The target is a UpxY family transcription antiterminator from a Cloacimonadota bacterium.

Target sequence: MNSRDTLSREWYALYTKSHFERKVNDILSKKKITTFLPLRRGKARIAGSFRFTKVPLFRSYLFINISLNSQEYYNILDTTGVSYIVKKGNIPCPVSSEIIESLQNLVEKMSSEVSVITQIKRGERVRIIKGPLRGTIGEMLKVDNRKYKFVVNVGILGRSVEVLIPPEYVISI

Starting minibinder sequence: MSESEEQVEFLESFMEAIYEMYEEIADDPSEEAEEKRRIAMEPYARLLAMLQEEMAEARREAQ

Co-folded model of the target and the binder:
Amino acid sequence: MNSRDTLSREWYALYTKSHFERKVNDILSKKKITTFLPLRRGKARIAGSFRFTKVPLFRSYLFINISLNSQEYYNILDTTGVSYIVKKGNIPCPVSSEIIESLQNLVEKMSSEVSVITQIKRGERVRIIKGPLRGTIGEMLKVDNRKYKFVVNVGILGRSVEVLIPPEYVISI
Amino acid sequence: MSESEEQVEFLESFMEAIYEMYEEIADDPSEEAEEKRRIAMEPYARLLAMLQEEMAEARREAQ
Repeated sequence: MNSRDTLSREWYALYTKSHFERKVNDILSKKKITTFLPLRRGKARIAGSFRFTKVPLFRSYLFINISLNSQEYYNILDTTGVSYIVKKGNIPCPVSSEIIESLQNLVEKMSSEVSVITQIKRGERVRIIKGPLRGTIGEMLKVDNRKYKFVVNVGILGRSVEVLIPPEYVISI
Repeated sequence: MSESEEQVEFLESFMEAIYEMYEEIADDPSEEAEEKRRIAMEPYARLLAMLQEEMAEARREAQ
């Protein structure tokens, strides 16, 4: 039977080489393949110290949404860093869209950066609790969505100055 | 039916990962963590139940 008709798209889990989750996600996205790489806030070792950063929620896994046929199967497996598509008895095993949607919802609700940003409104008084301006009181102006930073108006030496502050450095008062 | 280990291993890893994510805030006293626990409890429980059901089915089919 031909596959000329549209095959329904389904989610699949990919197993990747260790630490290749982001690279695989980037490569597949450039191939216009819909991907989902769940991230969480975690500690990462950078230059001999620990920093908070976004890391893959699942070590060595990410999700793709495709109509899987022989051509796409090999296209996926030929991607640098991909080890295999998760299978049930040698047949690629779809992950239900309900599971993927529930995971997306959970990750969204657990994101500390999104929650902090949405809870501090324009005009709200804030205190800077970390960094060189620690202890300074200012006014929330807006969020710089490209840099994921707050724009806060502070008074310094009798002058009003706009500063970019990481959200985790700021609390509402 | 040892060939189905990939699905079982995936489901085990999935459940472990979401448990670890939720556990990171389980005893955090901050107001931010309390809010996350409040809004995330239902989606966490629902997702875990769906994964446990998938796991149970996968193990039954291994006969």

All structures and binding outcomes described here are computed, and none has been measured experimentally.

## Mutant 1

S13W, Y22E, E24D and L47F, introduced into the starting binder, cause a large predicted loss of binding. No reliable complex is modelled. In the starting template, S13 lies against target Y61, E24 pairs with target R40, and L47 contacts target I99, S102 and L103. The new rings may crowd these surfaces, and the shorter aspartate may fall short of the arginine.

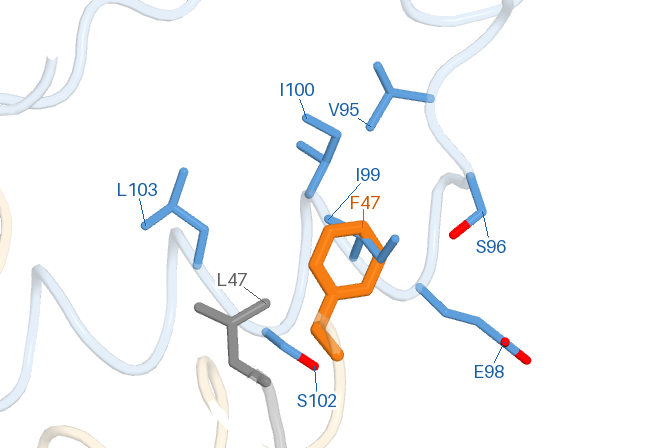
L47F overlaid on the template pose near target I99, S102 and L103, with the old side chain gray, the new one orange and target residues blue. Dashes in these pictures mark polar contacts in a single prediction; the text goes by what most predictions agree on, which may be fewer bonds.

## Mutant 2

With E6D, Q7N, P43V and L47M, predicted affinity decreases sharply. The binding pose becomes uncertain. Template E6 forms a salt bridge and a backbone hydrogen bond with target K87, while Q7 lies against target K88 and C93. Shortening both could loosen the start of helix 1, although the helix 2 mutations, facing target L106 and I99, may also contribute.

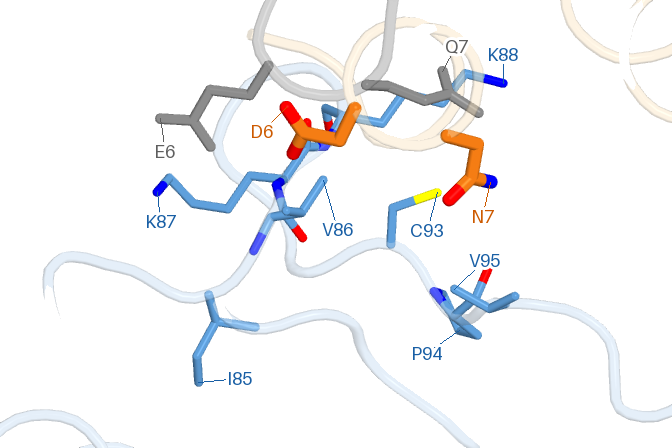
E6D and Q7N overlaid on the template pose near target K87, K88 and C93.

## Mutant 3

F10L, E35P and E61G are predicted to impair binding severely. The F10 ring occupies a hydrophobic pocket formed by target A13, Y61, F63, V86 and V95. Leucine no longer reaches F63 or V95, suggesting an underfilled pocket. G61 also gives up a salt bridge to target K88, and P35 may disturb helix 2.

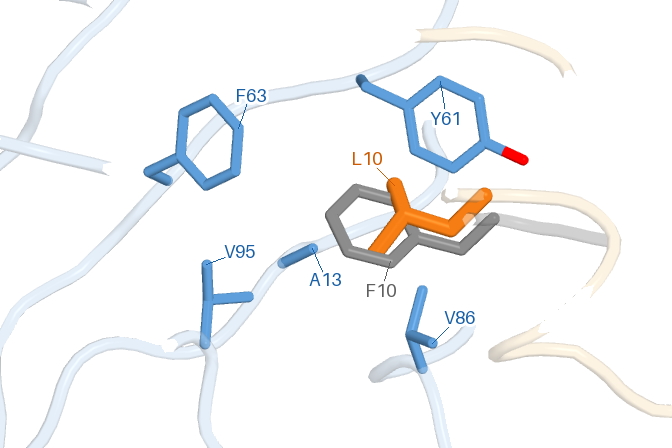
F10L with target A13, Y61, F63, V86 and V95.

## Mutant 4

E6A, Q7R, F14M and A17T leave predicted binding essentially unchanged, and the template is retained. A6 loses its bonds to target K87, and R7 brings positive charge close to target K88, but a new salt bridge from binder E57 to K88 may compensate. M14 preserves contact with target F58, F63 and L103, while T17 meets target L57 and F58 as alanine did.

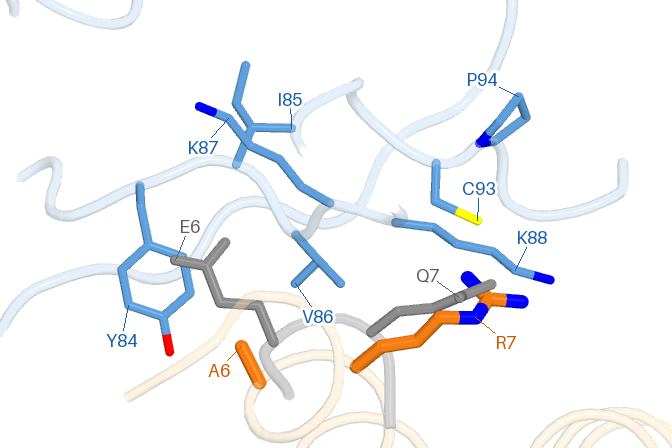
Q7R and E6A near target Y84, K87 and K88.

## Mutant 5

The predicted effect of E6R, M21L and E32N is negative. R6 cannot form a salt bridge with target K87 and may repel it, and neighboring binder Q7 loses its backbone hydrogen bond to that residue. L21 retains the methionine's contacts with target L57, L106 and M110, and E32 had little contact to lose, making the charge reversal a plausible cause.

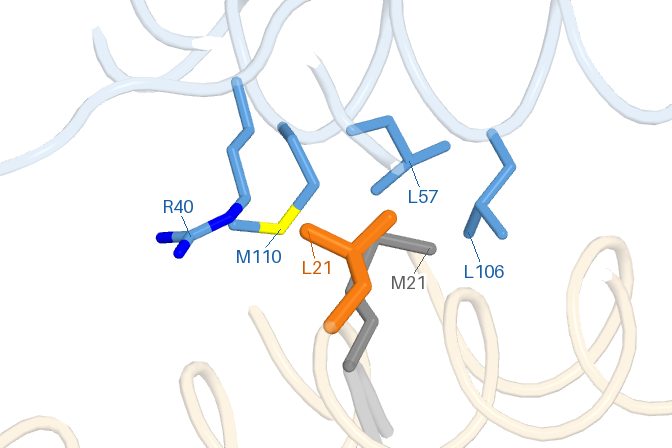
M21L with target L57, L106 and M110.

## Mutant 6

S13F, K36R, R46H and L51P greatly reduce predicted binding. The model yields no dependable pose. Phenylalanine may be too large beside target Y61, and arginine may alter the hydrogen bond that K36 makes to the target M110 backbone. Proline, replacing a leucine that touches target I99, could also kink helix 2.

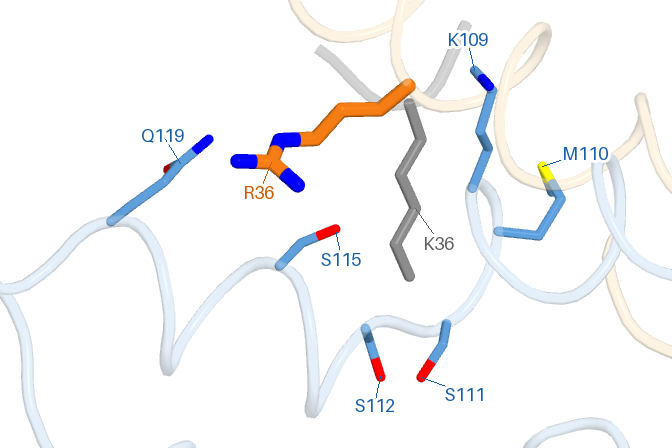
K36R overlaid on the template pose near target K109 and M110.

## Mutant 7

M21I, K36I and P43L improve predicted binding, and this mutant becomes the template. The pose shifts, moving position 43 from target L106 and K109 to target I99 and L103. I36 exchanges the lysine's hydrogen bond for packing across target K109, M110 and E113, while I21 keeps target L57 and M110 but leaves L106. Added hydrophobic surface and removal of a helical proline may both help, though their contributions cannot be separated.

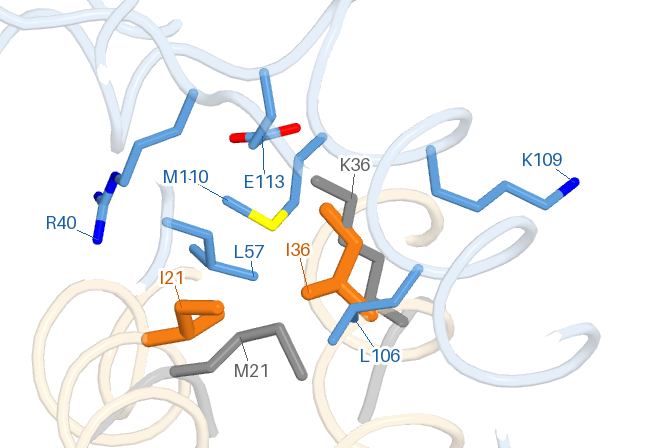
K36I and M21I near target L57, K109, M110 and E113, with the old binder overlaid on the new pose.

## Mutant 8

Predicted affinity falls steeply with E6D, F10I and I36F. No convincing complex is obtained. The mutations alter the link to target K87, the ring in the target Y61/F63 pocket and the packing against target M110. Isoleucine, like leucine earlier, probably fills the pocket less well than phenylalanine.

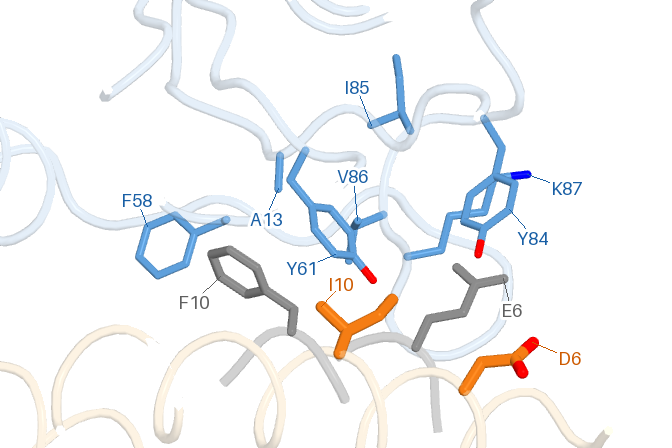
F10I and E6D near target F58, Y61, V86 and K87.

## Mutant 9

F10Y, F14L, A40V and E54D have no appreciable effect on predicted binding and are not carried forward. Y10 keeps the pocket contacts except target V95, consistent with a preference for an aromatic ring. L14 still meets target F58 and L103, V40 packs more closely on target L106, and D54 preserves the salt bridge to target K88.

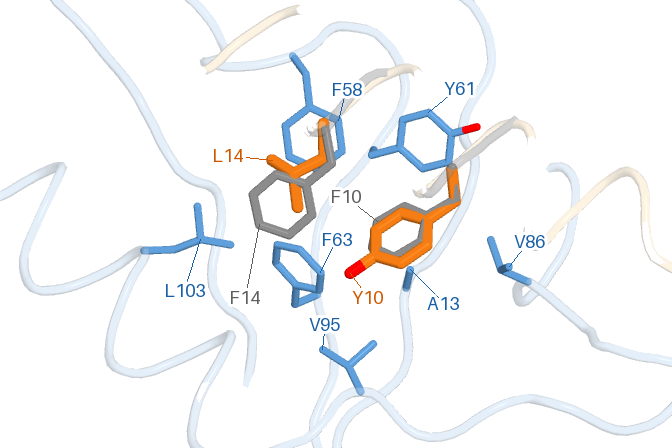
F10Y and F14L with target F58, Y61, F63, V95 and L103.

## Mutant 10

E3P, F14M, M50L and R59A produce a predicted gain, and all four enter the template. M14 retains target F58 and L103 while trading I99 for F63, perhaps because its flexible chain adapts to this surface. However, F14M was also present in the neutral mutant 4. P3 keeps only target G89 from a broader loop contact, L50 withdraws from target I99, and position 59 remains off the interface. These contacts do not readily explain the gain.

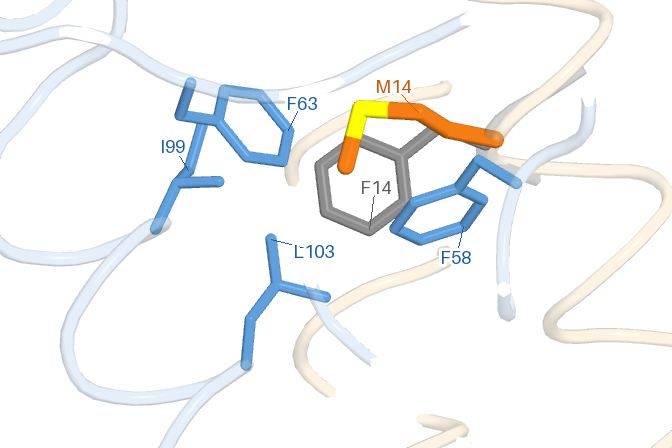
F14M with target F58, F63, I99 and L103.

## Mutant 11

E6Q, E9M, A40K and R46K strongly decrease predicted affinity. Q6 maintains the hydrogen bond to the target K87 backbone but loses the salt bridge, and K40 places a charge against hydrophobic target L106. These possible penalties appear to outweigh new contacts between M9 and target Y15, and between K46 and target E98.

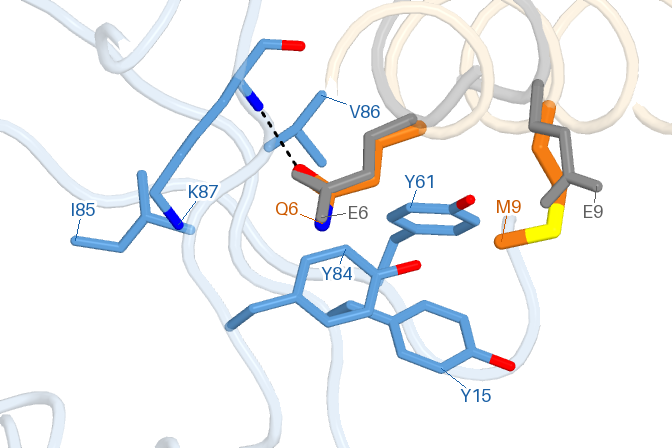
E6Q and E9M near target Y15, Y84 and K87.

## Mutant 12

A large predicted loss follows E6D, D28E, S30P and R46H. D6 touches target Y84 but makes neither bond to K87, probably because it is too short. In the binder loop, E28 loses the hydrogen bond to target S115, and P30 makes no lasting contact. H46 adds packing on target I99. Since alanine was tolerated at position 6 in mutant 4, loss of the K87 bonds may be only part of the cause.

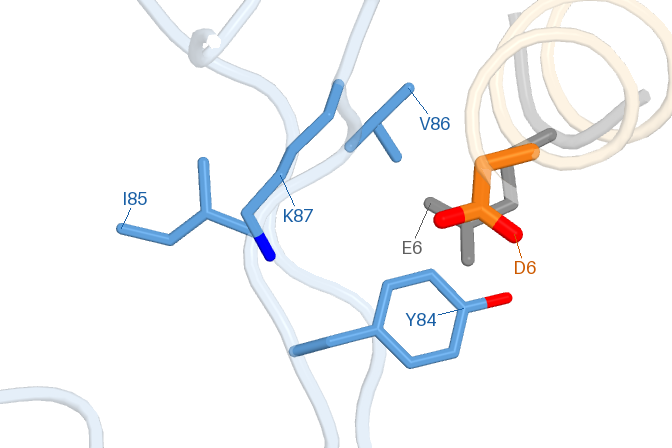
E6D near target Y84 and K87.

## Mutant 13

Predicted binding stays about the same with M1W, P3N, M14V and I25V, so the template stands. N3 gains hydrogen bonds to target N90 and the G89 backbone, whereas the smaller V14 keeps target F58 but loses F63 and L103. These effects may cancel. V25 still contacts target V116, and W1 finds no stable partner.

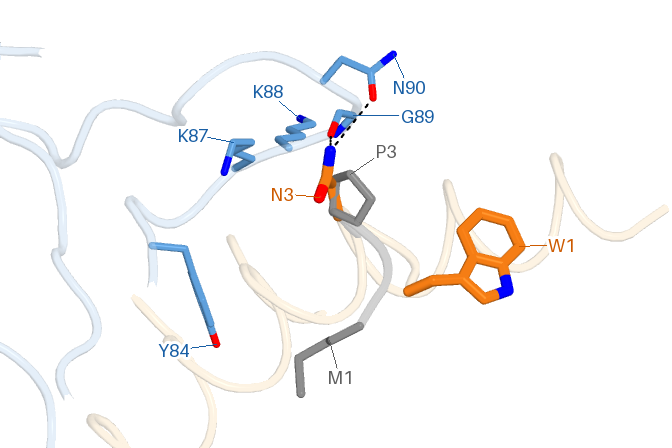
P3N and M1W near target K87, G89 and N90.

## Mutant 14

M14Y, I36W, L43Y and R46K are predicted to weaken binding drastically. The binder can no longer be placed reliably. Large rings replace aliphatic side chains facing target F58, M110 and L103, respectively, which suggests crowding. Position 14 accommodated phenylalanine earlier, so any penalty there may come from the tyrosine hydroxyl.

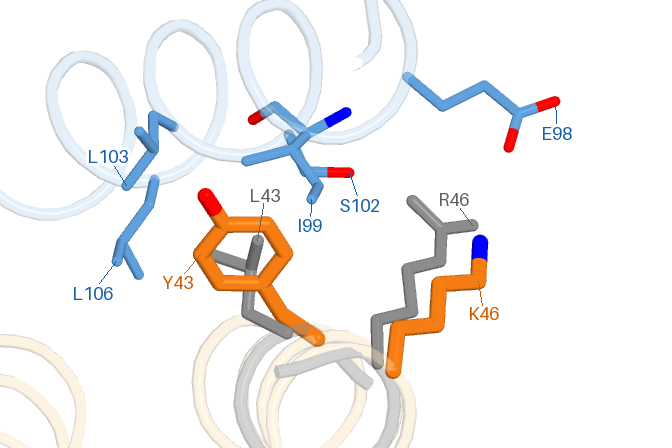
L43Y and R46K overlaid on the template pose near target E98, I99, S102 and L103.

## Mutant 15

For I36F, L47Y, L50W and E54F, the predicted effect is strongly negative. F36 exchanges target E113 for L106, Y47 packs on target I99, and W50 spreads across target C93, V95 and I99. F54 still touches target K88 but forfeits the salt bridge. The added packing may fit too poorly to repay that loss.

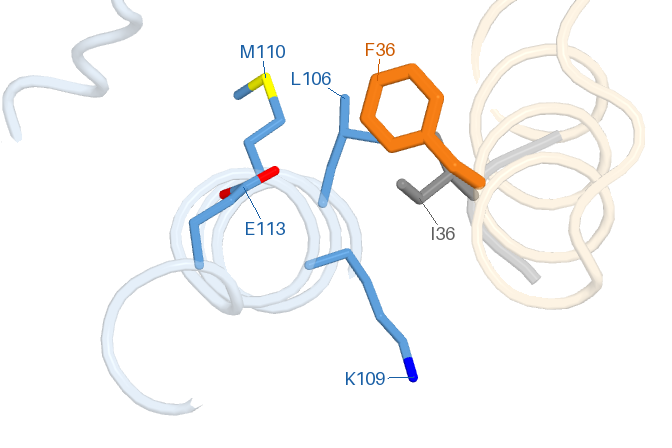
I36F with target L106, K109, M110 and E113.

## Mutant 16

E6I, A40I, L43Y and E54W cause a major drop in predicted affinity. I6 and W54 make nonpolar contacts with target V86 and C93, respectively, but abandon the salt bridges to K87 and K88. Removing both acids may be costly beside this basic loop. I40 packs on target L106, and Y43 adds a hydrogen bond to the target I99 backbone, evidently without compensating.

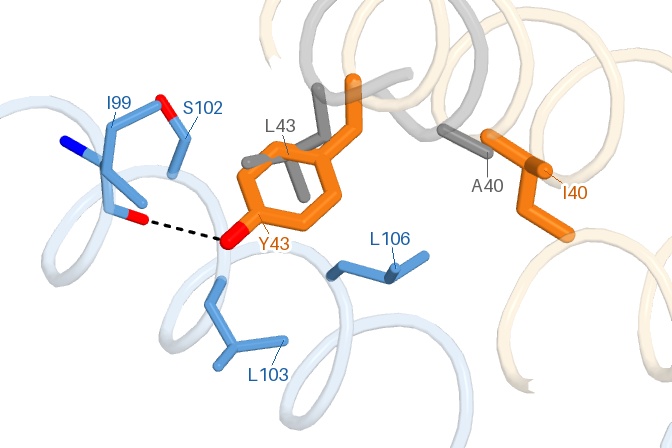
L43Y and A40I with target I99, S102, L103 and L106.

## Mutant 17

S13A, A17T and D28R are neutral for predicted binding, and the template is kept. A13 in the binder loosens contact with target Y61, while T17 adds target L57 to its contact with F58. R28 loses the hydrogen bond to target S115 but also removes a negative charge near target E113, possibly an even trade.

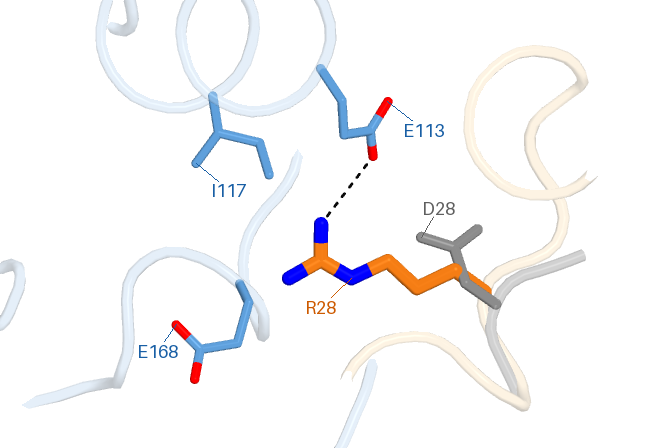
D28R near target E113 and I117, with the old binder overlaid on the new pose.

## Mutant 18

Predicted binding is much reduced by E9N, I18K, D27Q and I36A. K18 loses the isoleucine's packing on target F58, and A36 retains target K109 but no longer reaches M110 or E113. Positions 9 and 27 were only marginally in contact, so lost hydrophobic packing is the likelier explanation.

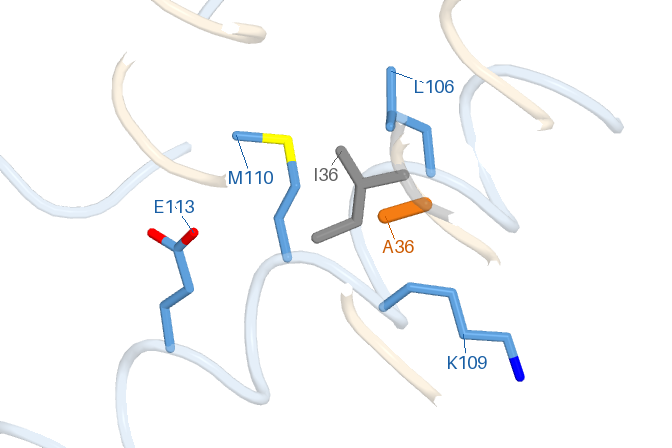
I36A with target K109, M110 and E113.

## Mutant 19

P3L, D28A and S30A decrease predicted affinity. L3 loses contact with target G89, and A28 loses the hydrogen bond to target S115, while A30 only grazes target V116. Mutant 17 tolerated loss of that hydrogen bond, so it is unlikely to explain the result alone.

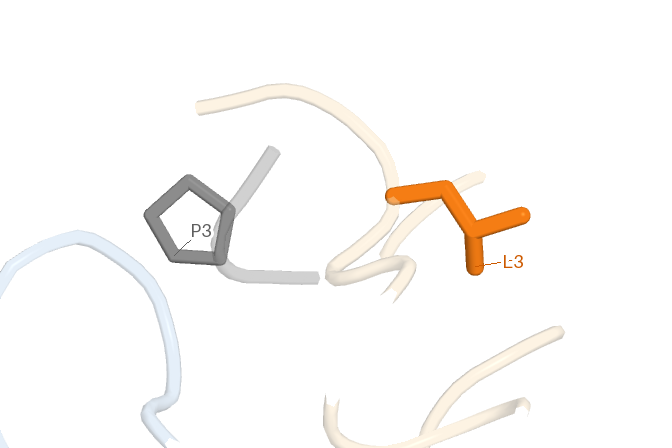
P3L, with the old binder overlaid on the new pose and no target residue near enough to show.

## Final design

The best design is mutant 10, which carries E3P, F14M, M21I, K36I, P43L, M50L and R59A. It has a confidently modelled interface and better predicted binding than the starting binder.

Final sequence: MSPSEEQVEFLESMMEAIYEIYEEIADDPSEEAEEIRRIAMELYARLLALLQEEMAEAAREAQ

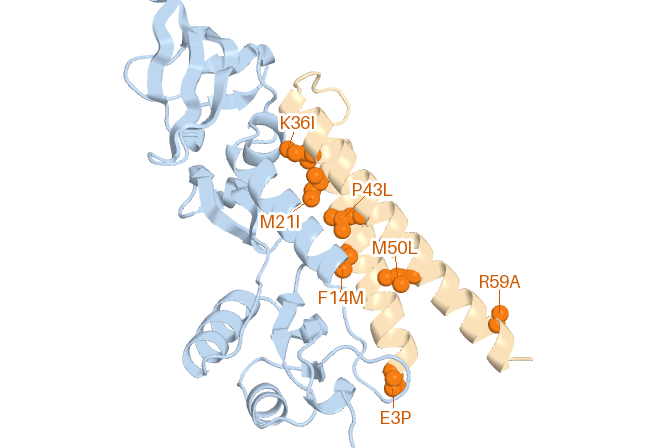
The final complex, with the target pale blue, the binder pale orange and side chains that differ from the start as orange spheres.

Although every mutant combines several changes, the predictions favor a closely fitted hydrophobic interface with acidic edges. On binder helix 1, position 10 is best aromatic, filling the pocket at target Y61, F63 and V86. Position 14 accepts several nonpolar side chains against target F58, and isoleucines at 18 and 21 cover target F58, L57 and M110. Small residues suit positions 13 and 17. On helix 2, medium aliphatic side chains are favored at 36, against target K109 and M110, and at 43, against target I99 and L103.

At the edges, binder E6 pairs with target K87, E54 and E57 with K88, and E24 with R40. Aspartate is tolerated at 54 but appears only in poorer mutants at 6. The predictions discourage large rings at binder positions 13, 36, 43 and 47, aliphatic replacements at 10, truncation at 36, lysine in the hydrophobic face at 18 or 40, and prolines in the body of helix 2.